Fitting a Minibinder to a Winged Helix-Turn-Helix Regulator

The site on this bacterial winged helix-turn-helix transcriptional regulator posed a problem of mixed chemistry. Its helices presented leucines and aromatic rings, which favor burial, interspersed with charged side chains, which need water or a polar partner. An 84-residue minibinder had to accommodate both, chiefly through its first and third helices. All structures and binding outcomes here were computed, not measured.

Target sequence: MVENKSPALDSVFHALSDGTRRAILERVLTRPATVGQLAEPFQMSLAAVAKHVVVLESAQLVNRTRQGRHTLVTARPDELKPAVDLLQYYATFWKRNLDSLEEFLLANERAKEQETNHSRAKRKPKKKGEKEDERE

Starting binder: SIEAYIEMIPEFKEILPEYSPVIEFLAGGNPELIRLWEEIEEAADQVEERLKRLKEGEDDVEELLEIIRKLRSLIDEMQEVINQ

Predicted complex (target, then binder):
């Protein structure tokens, strides 16, 4: 099946495909940080951090703003919402299909049970409409 | 039909790898979400395997029902953790 996602969602998935970028984003979600402040704890050059920040910015997951001589990186967590919403949609869809599968299997088991009871109760038909207190 | 459900599970599973990085990020320090995701992947595999065995004449419907209920519950739990 060909699955088409929006270019914006593709950028988010790409940006989050790297563990270092996820760690950088997590860090700036706590509080804004300069590129220099990010470089030290990750034991990375300023250039390496800046490269990751550019990818995150391209996905609109962070902003870069000038603060004096430094570049401040701030998170934009709301830009994850479309990816989260799509995941929630799929999760709800999967639950509905699992519910349908369960009902299908239970209906088959009731039909087999009812056929067996008809064979055993040739002299007395099984009453229909009795409530069955089944889990679900 | 059971054939339709057997075809549905692989489509379900095709989406999971694309979301693994998103889940790992959302989890950030929250190992419960990562554990739930891993259990969902495993339970989905088990549902698929059991459906195929049922189609081939295996009669263990109760185990399949148990795994379906587990998978559904794991998905519910994942959604609740994400909404926190």
């Amino acid at each position: 099946m060909v699955e088409n996602k929006s270019p914006a969602l593709d950028s988010v998935f790409h940006a989050l495909s790297d563990g270092t970028r996820r760690a950088i984003l997590e860090r700036v979600l706590t509080r804004p940080a300069t590129v220099g402040q990010l470089a030290e704890p990750f034991q990375m050059s300023l250039a390496a951090v800046a490269k990751h920040v550019v990818v995150l910015e391209s996905a609109q997951l962070v902003n870069r703003t000038r603060q004096g001589r430094h570049t401040l990186v701030t998170a934009r967590p709301d830009e994850l919402k479309p990816a989260v919403d799509l995941l929630q949609y799929y999760a709800t869809f999967w639950k509905r299909n699992l519910d349908s599968l369960e009902e299908f299997l239970l209906a088959n088991e009731r039909a087999k049970e009812q056929e067996t009871n008809h064979s055993r109760a040739k002299r007395k038909p099984k009453k229909k409409g009795e409530k069955e207190d089944e889990r679900e | 039909s059971i054939e339709a459900y057997i075809e549905m599970i692989p489509e379900f599973k095709e989406i999971l790898p694309e979301y693994s990085p998103v889940i790992e990020f959302l989890a950030g320090g929250n190992p419960e979400l990562i554990r739930l995701w891993e259990e969902i992947e495993e339970a989905a595999d088990q549902v698929e395997e059991r459906l195929k065995r049922l189609k081939e004449g295996e009669d263990d419907v109760e185990e399949l029902l148990e795994i379906i209920r587990k998978l559904r519950s794991l998905i519910d739990e994942m959604q609740e953790v994400i909404n926190q």

Each mutant was made from the incumbent, the best binder so far, and compared with it.

The first mutant was I2F/R72K. Binder Ile2 grazed target Phe104, while binder Arg72 formed a salt bridge with target Asp99 but lay near the like charge of Lys95. Predicted binding stayed put. The new phenylalanine reached target Phe104 and Leu105, and the lysine paired with Asp99 and Glu102, but these gains did not displace the starting design.

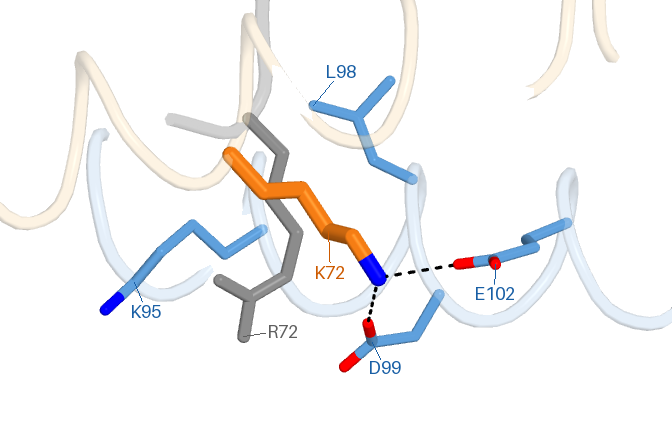
R72K is shown with target Lys95, Leu98, Asp99 and Glu102; in close-ups the old side chain is gray, the new one orange and the target's residues blue. In every panel, a dashed line is a polar contact in that particular model; the text goes by what most predictions agree on, which may be fewer bonds.

In F12W/I15V, both original residues touched target Trp94, and binder Ile15 also met target Tyr90. Binding was predicted to be comparable. The tryptophan extended to target Asn97 and Leu98, and the valine kept both partners, suggesting that this aromatic patch accepted side chains of different sizes.

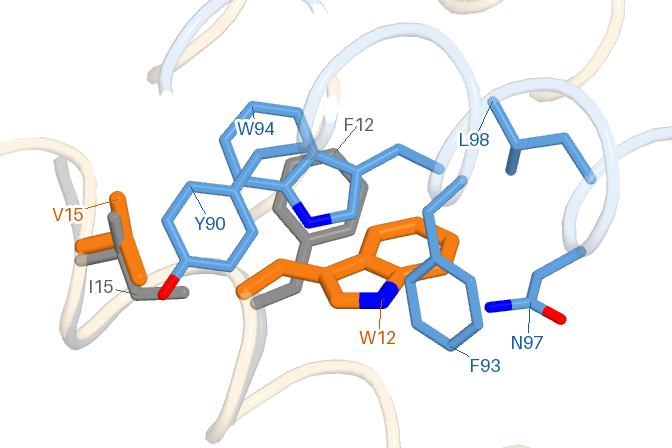
F12W/I15V is shown with target Tyr90, Phe93, Trp94, Asn97 and Leu98.

F12H/G28S replaced the same phenylalanine and a loop glycine at the edge of target Glu26. In the modelling, the pair appeared neutral. The histidine met target Phe93 and Trp94 and hydrogen-bonded to Asn97, while the serine rested against Glu26. A polar ring thus seemed acceptable at binder position 12.

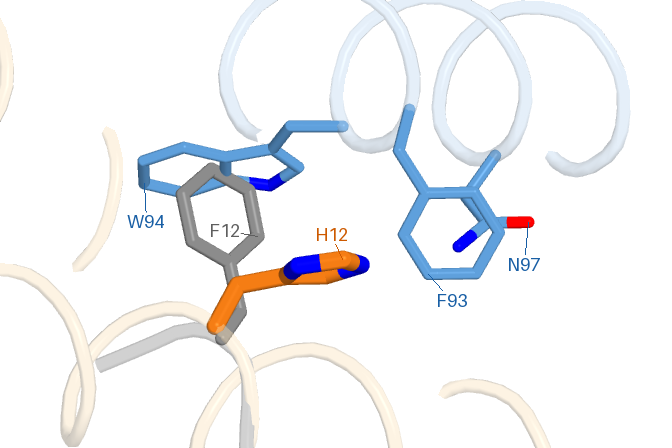
F12H is shown with target Phe93, Trp94 and Asn97.

E24Y/R72K altered two salt-bridging residues, binder Glu24 opposite target Arg22 and binder Arg72 opposite target Asp99. The predicted complex held about as before. The tyrosine scarcely reached Arg22, while the lysine again paired with Asp99 and Glu102. Either the lost bridge mattered little, as is common near solvent, or the lysine offset it.

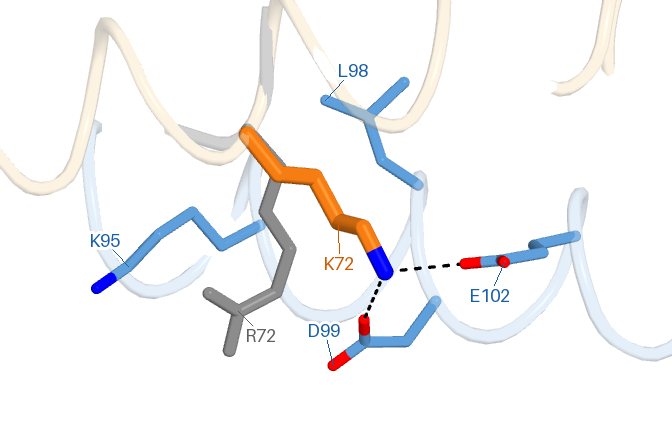
R72K is shown with target Lys95, Leu98, Asp99 and Glu102.

I15V/L71F changed the isoleucine beside target Tyr90 and Trp94 and a leucine against target Leu98. This mutant was expected to bind much like the incumbent. The valine retained only Tyr90, and the phenylalanine found no partner beyond Leu98, so its extra bulk apparently added little.

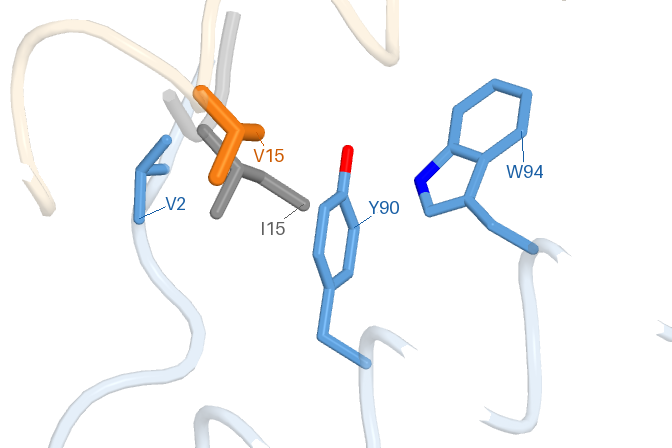
I15V is shown with target Val2, Tyr90 and Trp94.

In L64Y/D76E, the binder's leucine had touched target Leu105 and its aspartate had paired with target Lys95. Predicted binding was essentially unchanged. The tyrosine kept Leu105, but the longer glutamate lost the salt bridge, which therefore seemed dispensable.

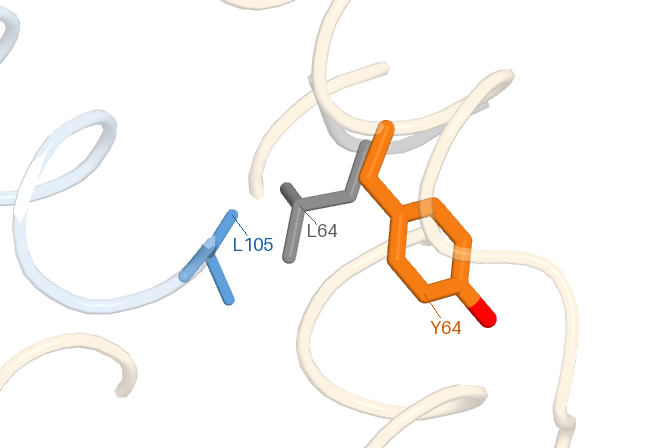
L64Y is shown with target Leu105.

F12I/L65I replaced the ring against target Trp94 and a leucine lying across target Glu102, Leu105 and Leu106. Binding was likely to be comparable, by the prediction. Both isoleucines preserved those contacts, consistent with hydrophobic character mattering more than exact shape at these positions.

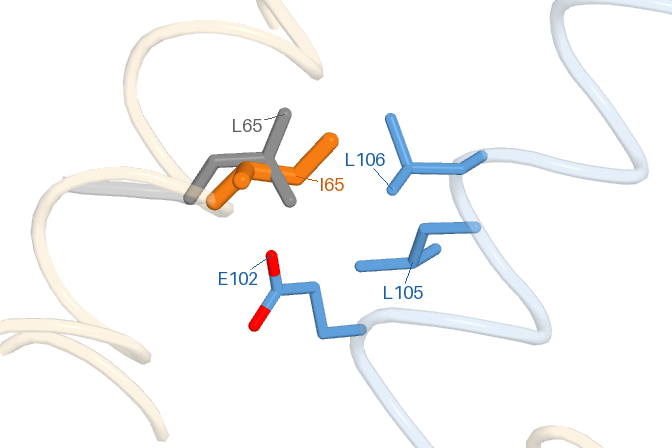
L65I is shown with target Glu102, Leu105 and Leu106.

In V22L/I68T, binder Val22 had touched only target Phe13, and binder Ile68 had met target Leu98 and Leu101. The modelled pair appeared to boost binding, and the mutant became the incumbent. Binder Leu22 now reached target Leu16, Ala83, Val84 and Leu87 as well as Phe13, while the threonine kept the isoleucine's partners. Better filling of a hydrophobic hollow by the longer leucine was a plausible cause, although neither substitution was tested alone.

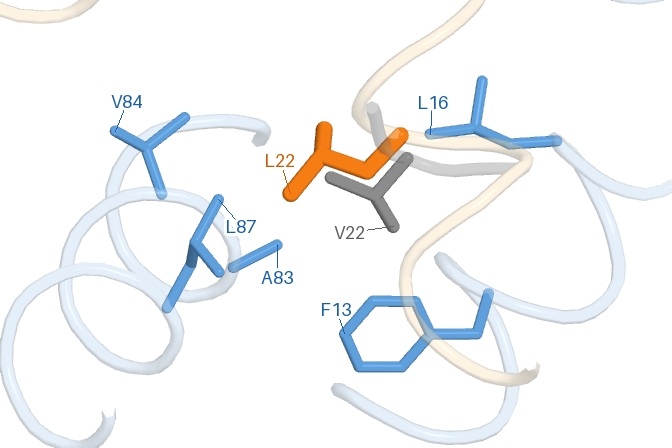
V22L is shown with target Phe13, Leu16, Ala83, Val84 and Leu87.

I15E/Y19F changed an isoleucine, now touching only target Tyr90, and a tyrosine set among target Phe13, Leu86, Leu87 and Tyr90. The predicted complex strengthened, and both substitutions were carried forward. Binder Glu15 kept Tyr90 and accepted a hydrogen bond from target Trp94, while binder Phe19 kept the tyrosine's neighbors and added target Val2. The new bond could have helped, as could removing a hydroxyl from nonpolar surroundings.

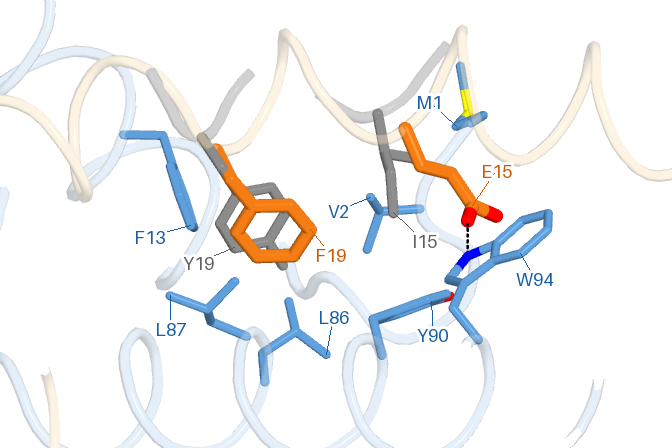
I15E/Y19F is shown with target Met1, Val2, Phe13, Leu86, Leu87, Tyr90 and Trp94.

Y5F/F25Y removed one hydroxyl and added another. Binder Tyr5 had hydrogen-bonded to the side chain and backbone of target Ser100, and binder Phe25 had touched target Leu16, Arg22, Leu25, Glu26, Leu29 and Leu80. The mutant was expected to bind worse and was set aside. The new phenylalanine stayed in place but could not make those hydrogen bonds, and the new tyrosine lost Arg22 and Glu26 while remaining among the leucines. Either the missing bonds or a polar group in that greasy patch could have been responsible.

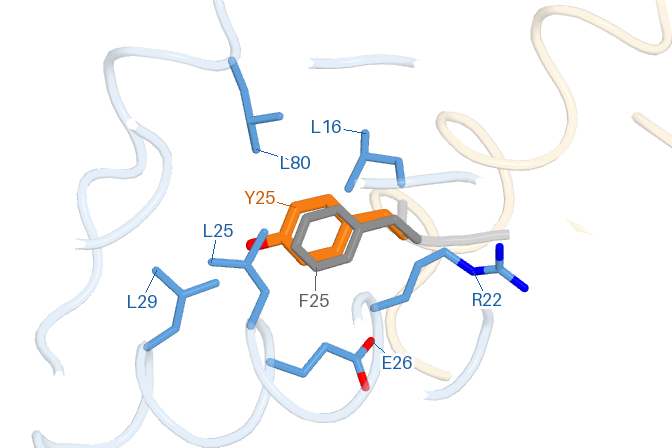
F25Y is shown with target Leu16, Arg22, Leu25, Glu26, Leu29 and Leu80.

P21W/L26E replaced a proline against target Leu16 and Ser17 and a leucine against target Val84. Predicted binding fell sharply. The tryptophan met target Leu16 and Leu80, the glutamate hardly reached Val84, and neighboring binder residues lost contacts with target Phe13 and Arg22. A bulky ring and a charge beside a nonpolar surface probably unsettled this end of the helix, though their shares could not be separated.

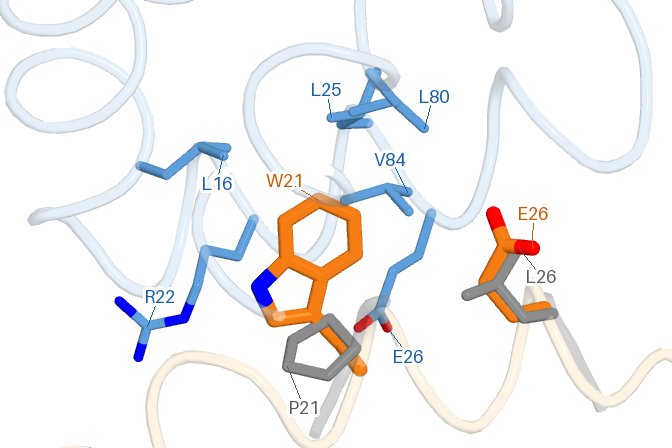
P21W/L26E is shown with target Leu16, Arg22, Leu25, Glu26, Leu80 and Val84, with the old binder laid onto the new pose.

In E15M/I75L, the binder's glutamate had hydrogen-bonded to target Trp94, and its isoleucine had touched target Ala91, Trp94 and Lys95. Binding was predicted to be comparable. The methionine lay against target Tyr90 and Trp94, and the leucine gave up Ala91. Nonpolar contact may have compensated for the missing hydrogen bond.

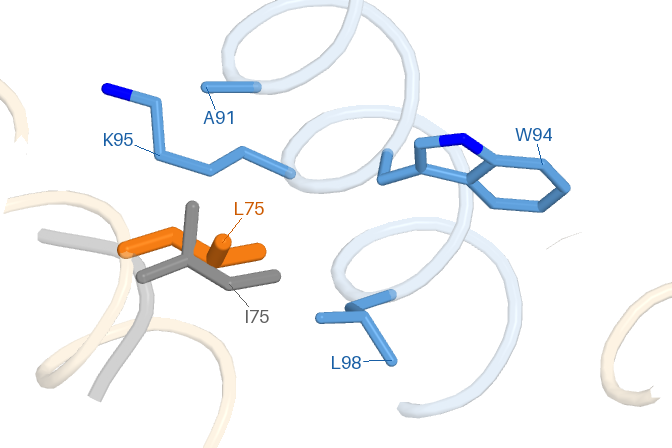
I75L is shown with target Ala91, Trp94, Lys95 and Leu98.

E15H/L65I revisited that glutamate and the leucine across target Glu102, Leu105 and Leu106. The modelling indicated a neutral result. The histidine touched only target Tyr90, and the isoleucine kept the target leucines but not Glu102. The hydrogen bond to target Trp94 again seemed optional, hinting that Y19F had mattered more in the earlier gain.

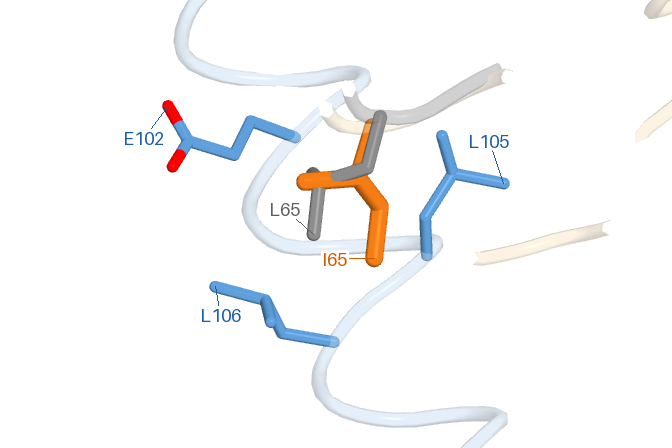
L65I is shown with target Glu102, Leu105 and Leu106.

F12I/F25V replaced two rings, one against target Trp94 and the other spread over target Leu16, Arg22, Leu25, Glu26, Leu29 and Leu80. The predicted complex strengthened, making this mutant the incumbent. The isoleucine kept Trp94, while the valine touched only target Arg22 and Leu25. Since F12I had appeared in a neutral mutant, the valine was the likelier contributor. Its reduced contacts did not explain the gain, although a smaller side chain may have let the helix settle more comfortably.

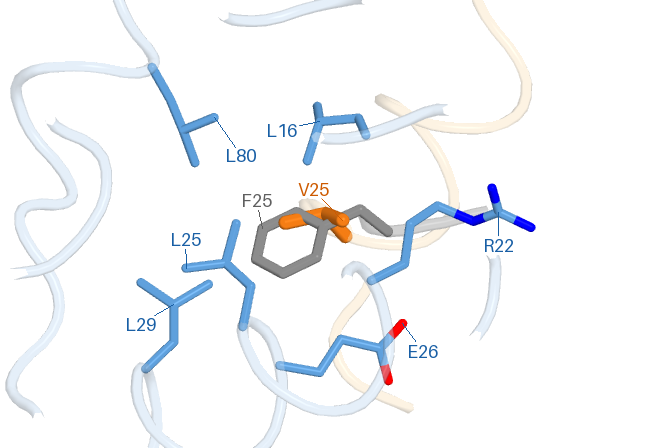
F25V is shown with target Leu16, Arg22, Leu25, Glu26, Leu29 and Leu80.

E15T/V25F changed the glutamate beside target Tyr90 and Trp94 and the valine against target Arg22 and Leu25. This mutant was expected to bind worse than the incumbent. The threonine kept both rings but lost the hydrogen bond, and the phenylalanine regained its broad footprint, while binder Phe19 lost target Val2 and Trp94. Given the earlier tolerance at binder position 15, the result supported valine at 25 without proving the point.

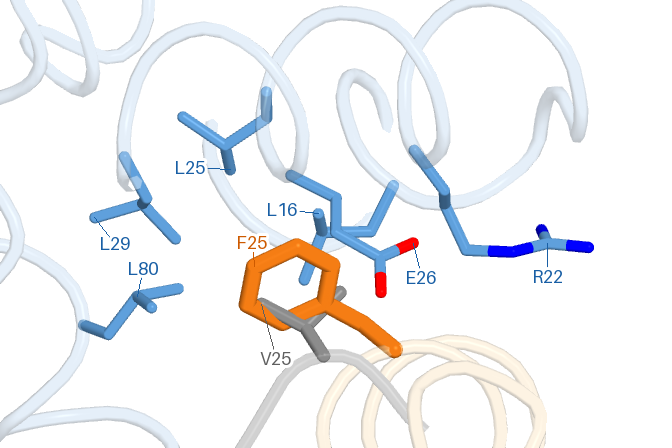
V25F is shown with target Leu16, Arg22, Leu25, Glu26, Leu29 and Leu80.

In F19I/D76E, the binder's ring had touched target Val2, Phe13, Leu86, Leu87, Tyr90 and Trp94, and its aspartate had paired with target Lys95. Predicted binding went down. The glutamate kept the salt bridge, but the isoleucine lost Val2, Phe13 and Trp94. Because D76E had earlier been tolerated, the likelier cause was that isoleucine could not span this aromatic pocket.

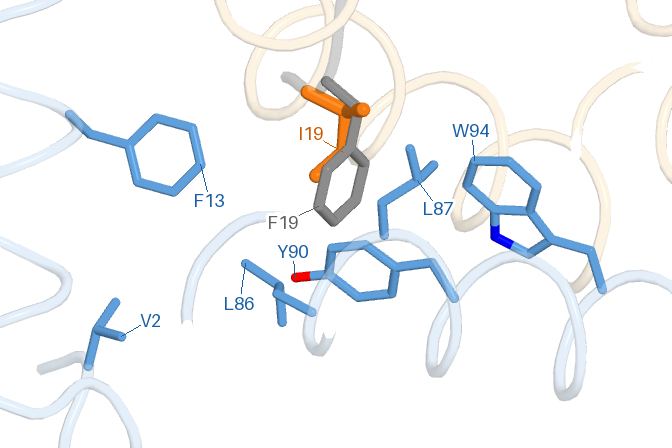
F19I is shown with target Val2, Phe13, Leu86, Leu87, Tyr90 and Trp94.

I2Y/I12F replaced isoleucines against target Phe104 and Trp94, respectively. Binding was predicted to be comparable, and the incumbent stood. The tyrosine kept Phe104 and added a hydrogen bond to target Asn108, while the phenylalanine kept Trp94. Binder position 12 again seemed permissive, further suggesting that F25V had driven the preceding gain.

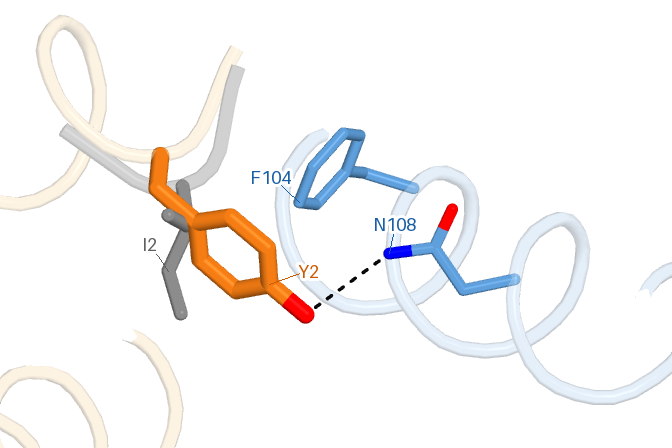
I2Y is shown with target Phe104 and Asn108.

The best design overall thus carried F12I/I15E/Y19F/V22L/F25V/I68T. Its interface was confidently modelled, and its predicted binding was far better than that of the starting design.

Final binder: SIEAYIEMIPEIKEELPEFSPLIEVLAGGNPELIRLWEEIEEAADQVEERLKRLKEGEDDVEELLEITRKLRSLIDEMQEVINQ

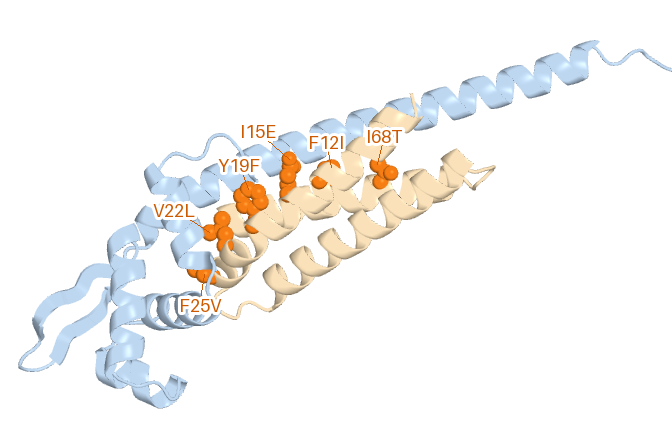
The final complex is shown with the target pale blue, the binder pale orange and the side chains that differ from the start as orange spheres.

The predictions favored a well-fitted hydrophobic center on the binder's first helix: phenylalanine at 19 among target Phe13, Leu86, Leu87 and Tyr90, leucine at 22 against target Ala83, Val84 and Leu87, and a small valine at 25. They also supported keeping binder Pro21, Leu26 and Tyr5, the last hydrogen-bonded to target Ser100. Along the third helix, binder positions 64, 65, 68 and 71 covered target Leu98, Leu101, Leu105 and Leu106 with nonpolar side chains or threonine, flanked by salt bridges. Binder positions 2, 12 and 15 accepted varied chemistry, and rearranging the salt bridges brought no clear gain.

Since substitutions came in pairs, the cautions remained inferences. The predictions disfavored isoleucine at binder position 19, an aromatic ring at 25, loss of the hydroxyl at 5 and, most strongly, bulk at 21 combined with charge at 26. Overall, they favored side chains sized to their pockets over those that simply touched the most target surface.